The starting design is a 66-residue, three-helix minibinder against the transcriptional antiterminator BglG of Enterobacteriaceae. All structures and binding outcomes here are a model's in silico predictions, not measurements.

Target sequence: MKIAKILNNNVVVVQDERGREQVVMGRGLAFQKRVGEALDTALVEKVFALQSDELVRRLGELLSQIPLEVMTTCDRIIGLAAQRLGKLQESLYITLTDHCYFAIERQKNGLAIKNVLLWDIKRLYPKEFELGQEARAIIADA

Starting binder: SEKERKRFRKFLNDVREELRKNAGNLTPEVKRSFRVAIIIGFFISPDIADEELQKTVKELLELVKN

Predicted complex (target, then binder):
Amino acid sequence: MKIAKILNNNVVVVQDERGREQVVMGRGLAFQKRVGEALDTALVEKVFALQSDELVRRLGELLSQIPLEVMTTCDRIIGLAAQRLGKLQESLYITLTDHCYFAIERQKNGLAIKNVLLWDIKRLYPKEFELGQEARAIIADA
Amino acid sequence: SEKERKRFRKFLNDVREELRKNAGNLTPEVKRSFRVAIIIGFFISPDIADEELQKTVKELLELVKN
């Protein structure tokens, strides 16, 4: 895989032999690298093989502005959801990641939800409720 | 805070737009994907007491109810 675009030190877009673009993330992945060079596979932490060029562009723009540690936390939350309830649609992955970034950047110790909607969610969507609680715990523990 | 409410409103609007794009193909799997995104997004938001935003969450969840 060859680097097609460098978004920041930790995020690049690569092309495979068929010309399909993928977003690749890893600490220092682009350090001292140039467009056209081969990727150091030992530094690859995550590969995003998206279904469309639009989604590649949207994710790339988002990842270019998110610190790697923050992105890792966001991916952990979404990965837990995928493990238990199935993979998110790619566009929702991007949308939720953007929101997670904002939540983490606010660094709200002791985040609390006090509203009547919680009872409805817990009753109707208990598995999703449990994931929500875990996501909050992951952010609070960061 | 106003900043937190504004950001959560943006998130809900983004979800609404994605739902509109999928209106002709709301399979059970697609609906679950939306429910997960909405509920996680709600839980990770700061304490949102805003009635308008909570009503929006309820409306979106109703559209993706099984």

Binder helix 2 lies along a largely hydrophobic surface, with Ile40 against target Leu96 and Leu131, Phe43 against Leu118 and Phe129, and Ile44 among His99, Ala103 and Ile139. Helix 1 pairs Arg7 and Lys10 with target Asp98 and rests Phe11 on Thr95, Leu96 and His99. Helix 3 reaches target Leu117 and Ile121.

Each step mutates the reference, the best binder so far, and is compared with it.

## Step 1

Val36Ser + Pro46Ala is predicted to strengthen binding. Ser36 only grazes target Leu85 and Leu88, where valine packed. Ala46 leaves target Lys108 for light contact with Ile113, Asn115 and Leu118, while binder Asp47 gains a salt bridge to Arg106 and Ile48 meets Phe102. Removing proline may let the end of helix 2 settle, though neither mutation is isolated. Both enter the reference.

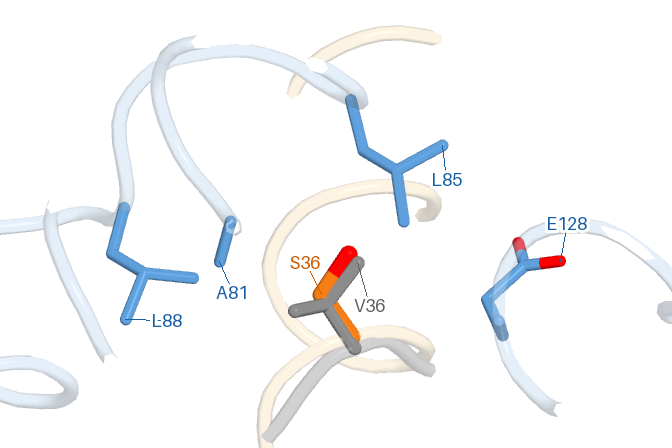
Val36Ser near Leu85, Leu88 and Glu128, with the old side chain gray, the new one orange and target residues blue. Each close-up shows one of several predicted models, with close polar atoms joined by dashes; the text follows the consensus of the predictions, so the two can differ.

## Step 2

Ile44Tyr + Ile48Asp is expected to hurt badly, and is dropped. The model cannot place this binder reliably, so its contacts are unknown. Tyrosine may be too large for the pocket Ile44 fills between target His99, Cys100, Ala103, Ala135 and Ile139, and aspartate is a poor substitute for Ile48 against Phe102.

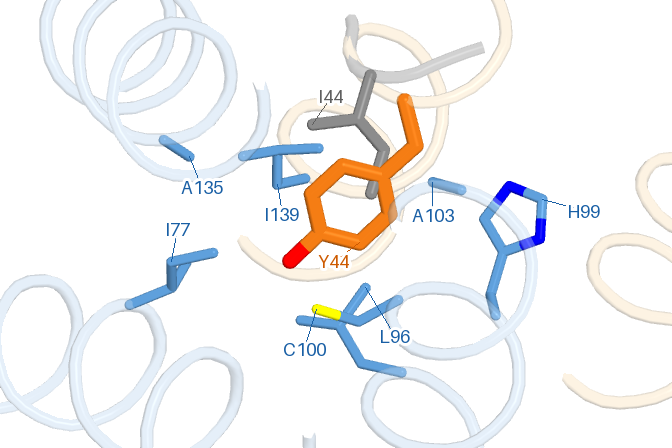
Ile44Tyr among target His99, Cys100, Ala103, Ala135 and Ile139.

## Step 3

Asp14Glu + Phe34Tyr is predicted to weaken binding. Asp14 sat near the like-charged target Asp98; the longer Glu14 hydrogen-bonds to Thr95. Tyr34 keeps the ring's contact with target Leu92, but binder Glu18 loses its salt bridge to Arg58. The added hydroxyl may sit poorly by a leucine, though the pairing leaves this open. The reference stands.

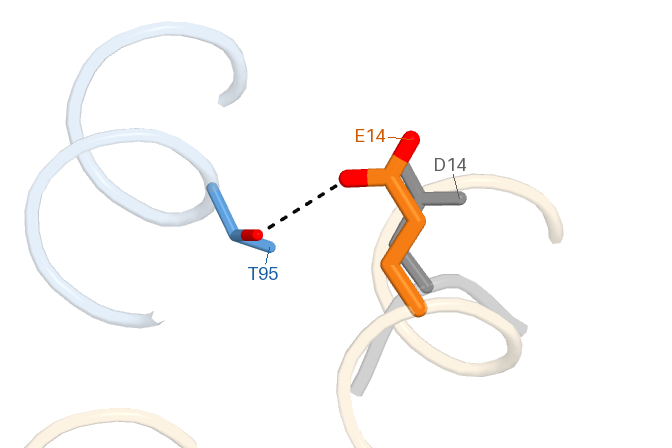
Asp14Glu beside target Thr95.

## Step 4

Arg7Lys + Ser45Asp is predicted to destabilize the complex and is not kept. Lys7 still lies on target Phe102 but loses arginine's salt bridge and hydrogen bond to Asp98, and binder Lys10 also lets go of Asp98. Asp45 preserves serine's hydrogen bond to target His99 and adds a salt bridge to Arg106, apparently without making up the loss.

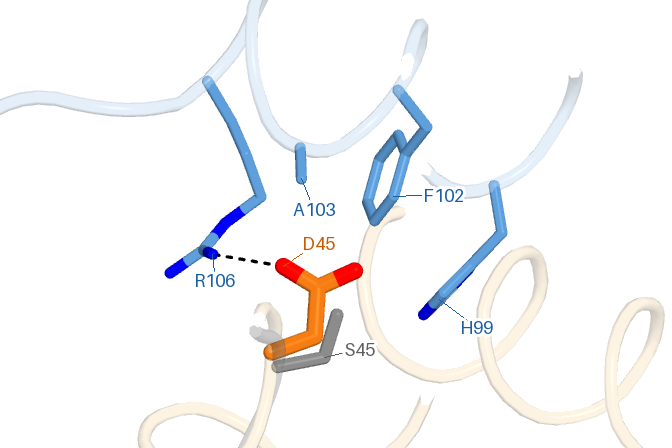
Ser45Asp with target His99, Phe102, Ala103 and Arg106.

## Step 5

Asp14Glu + Arg32Gln is expected to help. Glu14 again reaches target Thr95, although it stays near Asp98. Gln32 retains contact with target Leu85 and adds a hydrogen bond to Glu128, and binder Ala46 gains a backbone hydrogen bond to Asn115. Since Glu14 also appeared in step 3, its partner seems to matter. Both mutations are carried forward.

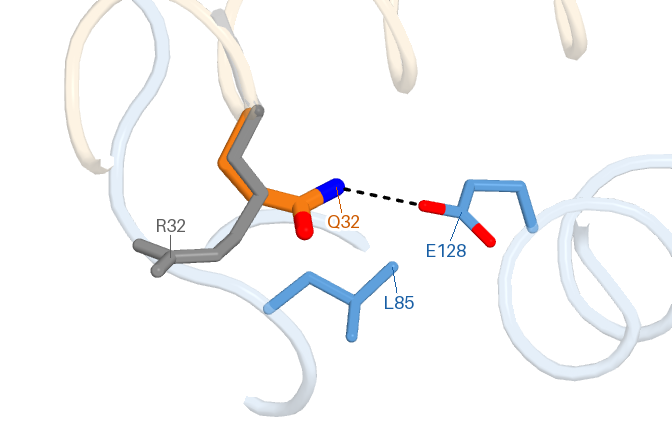
Arg32Gln with target Leu85 and Glu128.

## Step 6

Glu4Asp + Phe43Gln is predicted to be neutral, leaving the reference unchanged. The shorter Asp4 still touches target Phe102 and Arg106 but loses the salt bridge to the latter. Gln43 gives up target Gln133 and Arg136, keeps Leu118, Phe129 and Gly132, and hydrogen-bonds to the Phe129 backbone, which may offset the missing ring.

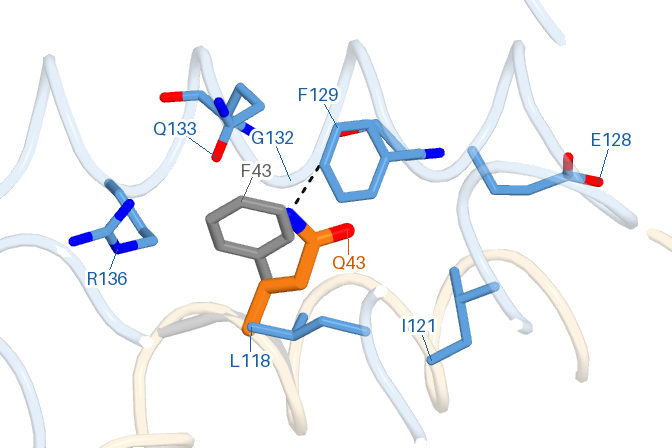
Phe43Gln among target Leu118, Phe129, Gly132, Gln133 and Arg136.

## Step 7

Phe43Gln + Ile44Val is expected neither to help nor to hurt. Gln43 repeats its hydrogen bond. Val44, one carbon smaller than isoleucine, loses target His99 and Cys100 but still meets Ala103, Ala135 and Ile139, so a smaller branched side chain seems sufficient. Neither is adopted.

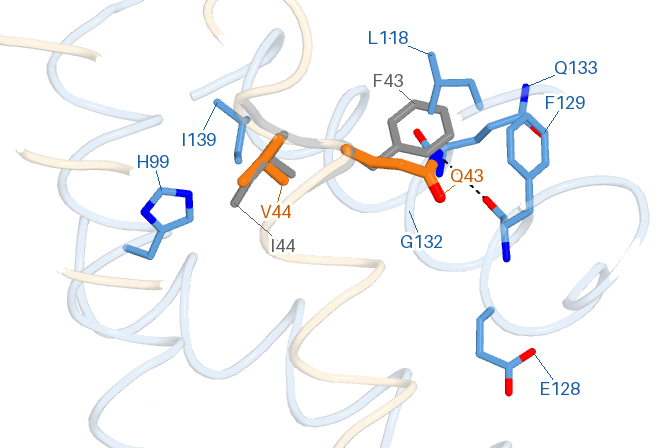
Phe43Gln + Ile44Val near target His99, Leu118, Phe129 and Ile139.

## Step 8

With Glu4Asp + Ile44Val, predicted binding is essentially unchanged, and the reference stays. Asp4 again lacks the salt bridge to target Arg106, while Val44 holds Ala103, Ala135 and Ile139. Valine's tolerance evidently does not depend on Gln43.

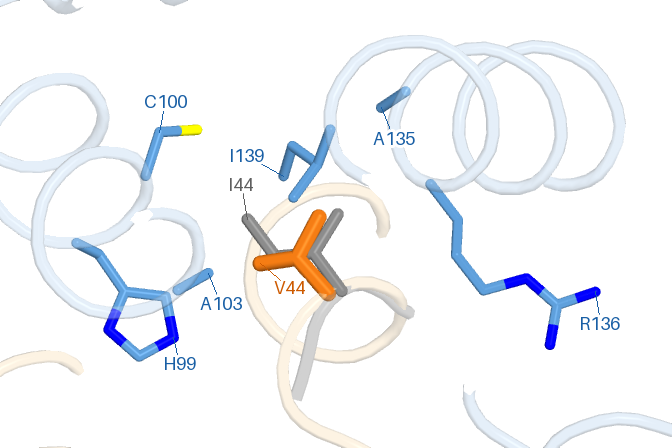
Ile44Val with target His99, Cys100, Ala103, Ala135 and Ile139.

## Step 9

Phe43Gln alone is predicted to be neutral and is set aside. Glutamine again trades some packing for a hydrogen bond to the backbone of target Phe129. Binder Phe42 and Ala46 lose their contacts with Asn115 at no evident cost. In this background, position 43 does not need an aromatic ring.

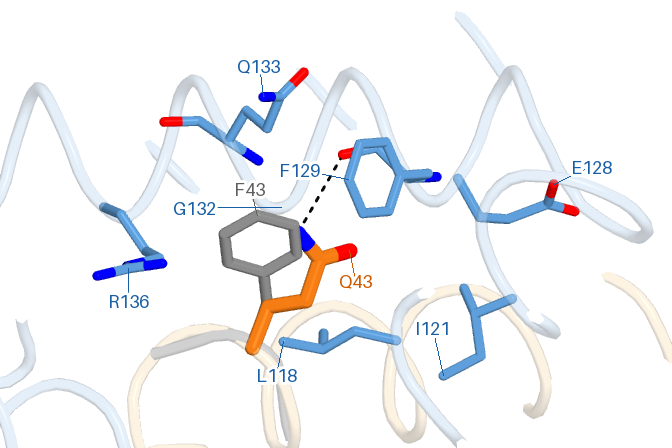
Phe43Gln beside target Leu118, Glu128, Phe129 and Gly132.

## Step 10

Gln32Tyr + Ser33Ile is predicted to impair binding severely. Tyr32 touches target Glu128 without glutamine's hydrogen bond and leaves Leu85. Ser33 lay against target Leu88 and bonded to the Gln89 backbone; Ile33 cannot make that side-chain bond and sits by Ala82 and Leu85. Binder Glu18 and Val30 also lose contacts, suggesting that the added bulk displaces this end of the interface. Both are rejected.

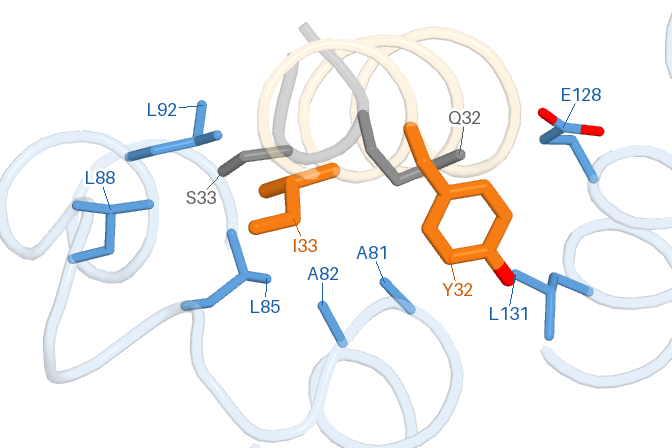
Gln32Tyr + Ser33Ile near target Ala82, Leu85, Leu88 and Glu128.

## Step 11

Glu4Asp alone is expected to make no real difference and is not retained. Aspartate keeps contact with target Phe102 and Arg106, and the only loss is the salt bridge to Arg106. That pairing, near the binder's N-terminus, appears dispensable.

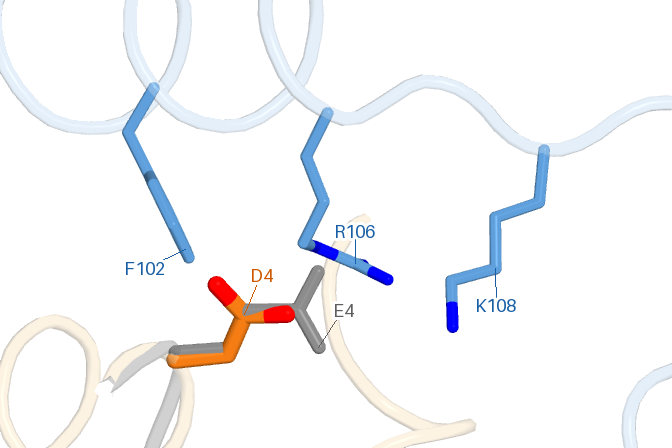
Glu4Asp with target Phe102, Arg106 and Lys108.

## Step 12

Arg7Ala + Ser36Arg is predicted to be strongly deleterious, and no dependable binding arrangement emerges. Alanine cannot replace Arg7's salt bridge to target Asp98 or its reach to Phe102. Arginine at 36 may crowd Leu85 and Leu88, where serine and valine both fit. Either could be responsible, and both are discarded.

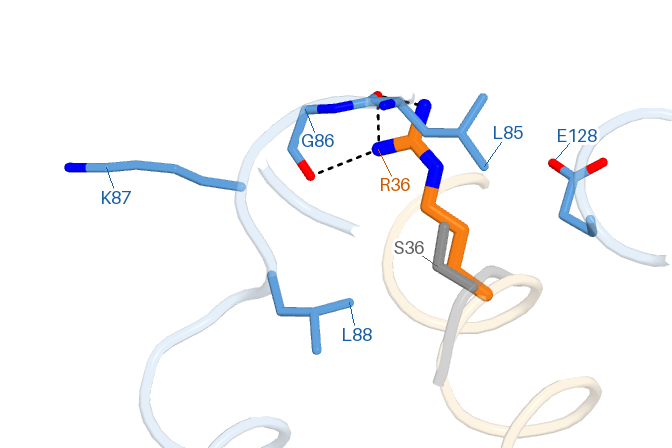
Ser36Arg near target Leu85, Lys87, Leu88 and Glu128.

## Step 13

Phe8Met is predicted to improve binding and joins the reference. Both side chains rest on target His99, while binder Glu4 and Val30 lose packing against Arg106 and Gln89, respectively. The contacts do not explain the gain; flexible methionine may simply fit better than a rigid ring.

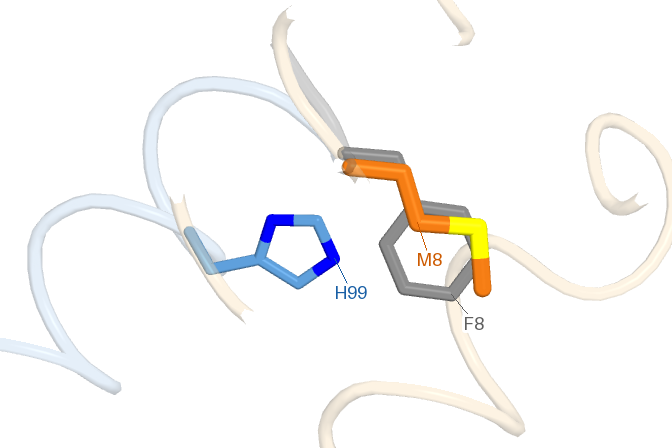
Phe8Met against target His99.

## Step 14

Arg7Tyr + Ile39Leu is expected to hurt. Tyr7 keeps contact with target Phe102 but has no charge to pair with Asp98. Leu39 meets the same target Ile121, Tyr125 and Glu128 as isoleucine, while binder contacts with Asn115 and Leu118 thin out. The missing salt bridge is a plausible cause, though leucine's shape could contribute. The reference is kept.

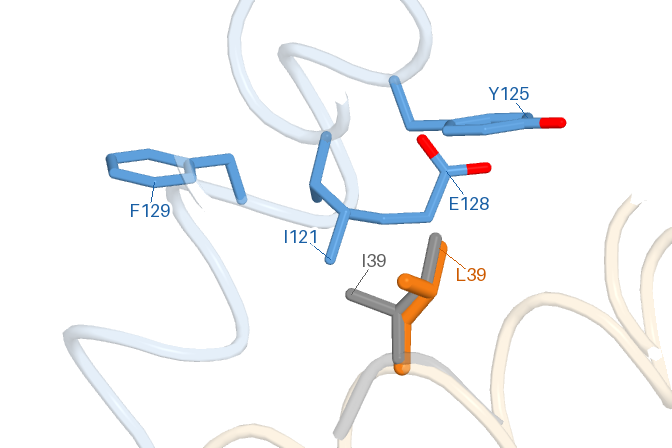
Ile39Leu with target Ile121, Tyr125, Glu128 and Phe129.

## Step 15

Asn22Asp + Ala46Pro is predicted to destabilize the complex sharply and is dropped. Asp22 keeps the hydrogen bond to target Gln89. Pro46 returns to target Lys108, abandoning Asn115 and Leu118, and binder Met8, Glu14 and Ile40 lose contacts farther away. Together with step 1, this suggests that proline seats helix 2 poorly, although the new charge at 22 may also count.

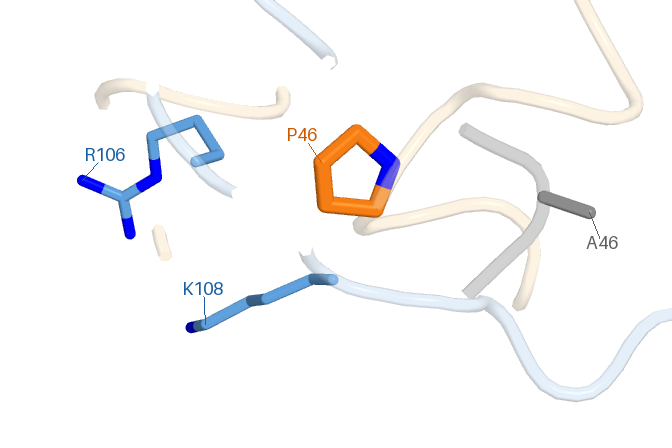
Ala46Pro near target Arg106 and Lys108, with the old binder laid onto the new pose.

## Step 16

Phe43Gln + Ser45Asp is predicted to weaken binding greatly. Gln43 makes its usual bond to target Phe129. Asp45 keeps its bond to His99 and pairs with Arg106, but also presses on Phe102 and Ala103, while binder Met8 loses His99 and Ile48 loses Phe102. Gln43 was neutral earlier, so suspicion falls on a crowded, partly buried Asp45, or on the combination. Neither is kept.

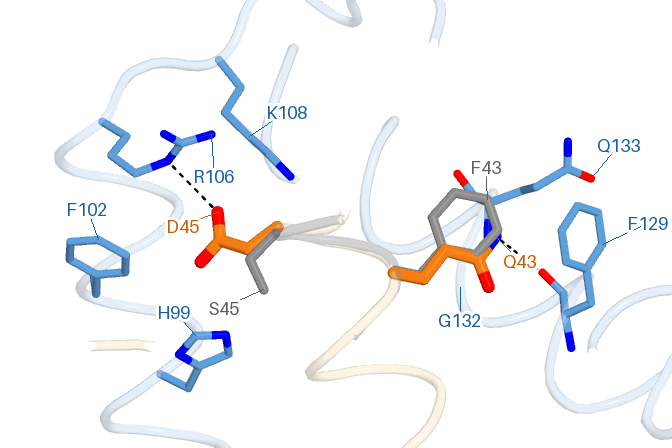
Phe43Gln + Ser45Asp with target His99, Phe102, Arg106 and Phe129.

## Step 17

Arg7Lys + Ile48Thr is predicted to impair binding, so the reference holds. Lysine again touches target Phe102 but misses Asp98, suggesting that positive charge alone cannot replace arginine's reach and geometry. The smaller, polar Thr48 leaves Phe102 and only brushes Arg106. Both losses may contribute.

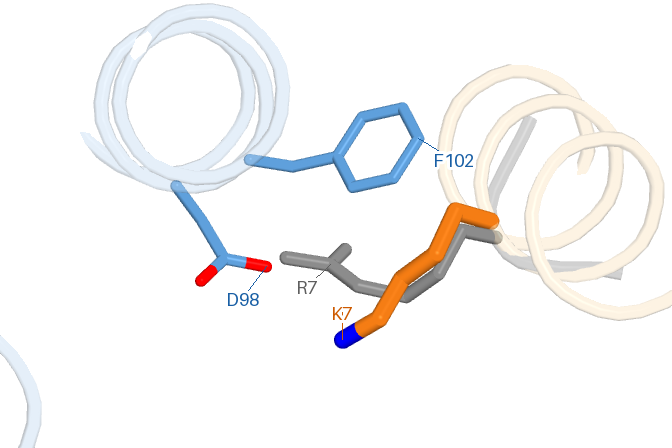
Arg7Lys with target Asp98 and Phe102.

## What the predictions favor

The best design comes from step 13 and carries Phe8Met + Asp14Glu + Arg32Gln + Val36Ser + Pro46Ala. It is predicted to bind far better than the start, with a confidently modelled interface.

Final binder: SEKERKRMRKFLNEVREELRKNAGNLTPEVKQSFRSAIIIGFFISADIADEELQKTVKELLELVKN

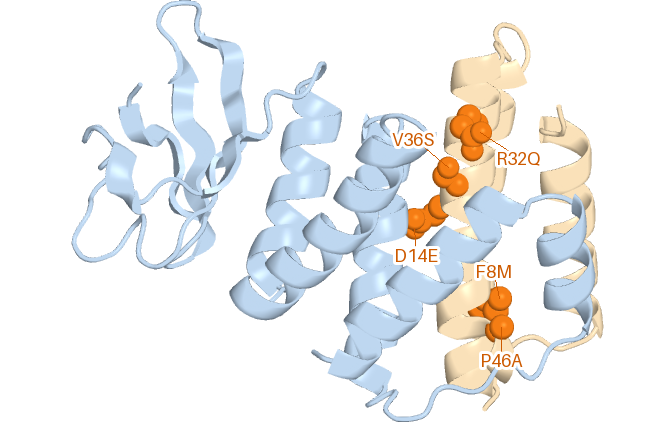
The final complex, with the target pale blue, the binder pale orange and side chains that differ from the start as orange spheres.

The modelled interface rests on a hydrophobic core: binder Phe11, Ile40 and Phe42, none of them varied, plus Ile39 and a branched aliphatic residue at 44, where isoleucine or valine fits by target Ala103 and Ile139. Around it, the predictions favor arginine at 7 for target Asp98, isoleucine at 48 for Phe102, and methionine at 8 against His99. Polar contacts come from Glu14 to target Thr95, Gln32 to Glu128, Ser33 to Gln89 and Ser45 to His99. Small residues suit 36 and 46. Position 4 accepts either acid, and 43 can accept glutamine.

The predictions argue against replacing Arg7, adding bulk at 32, 33, 36 or 44, and introducing tyrosine at 34, aspartate at 45, proline at 46 or a polar residue at 48. These warnings all come from paired mutations, so each position's share remains an inference.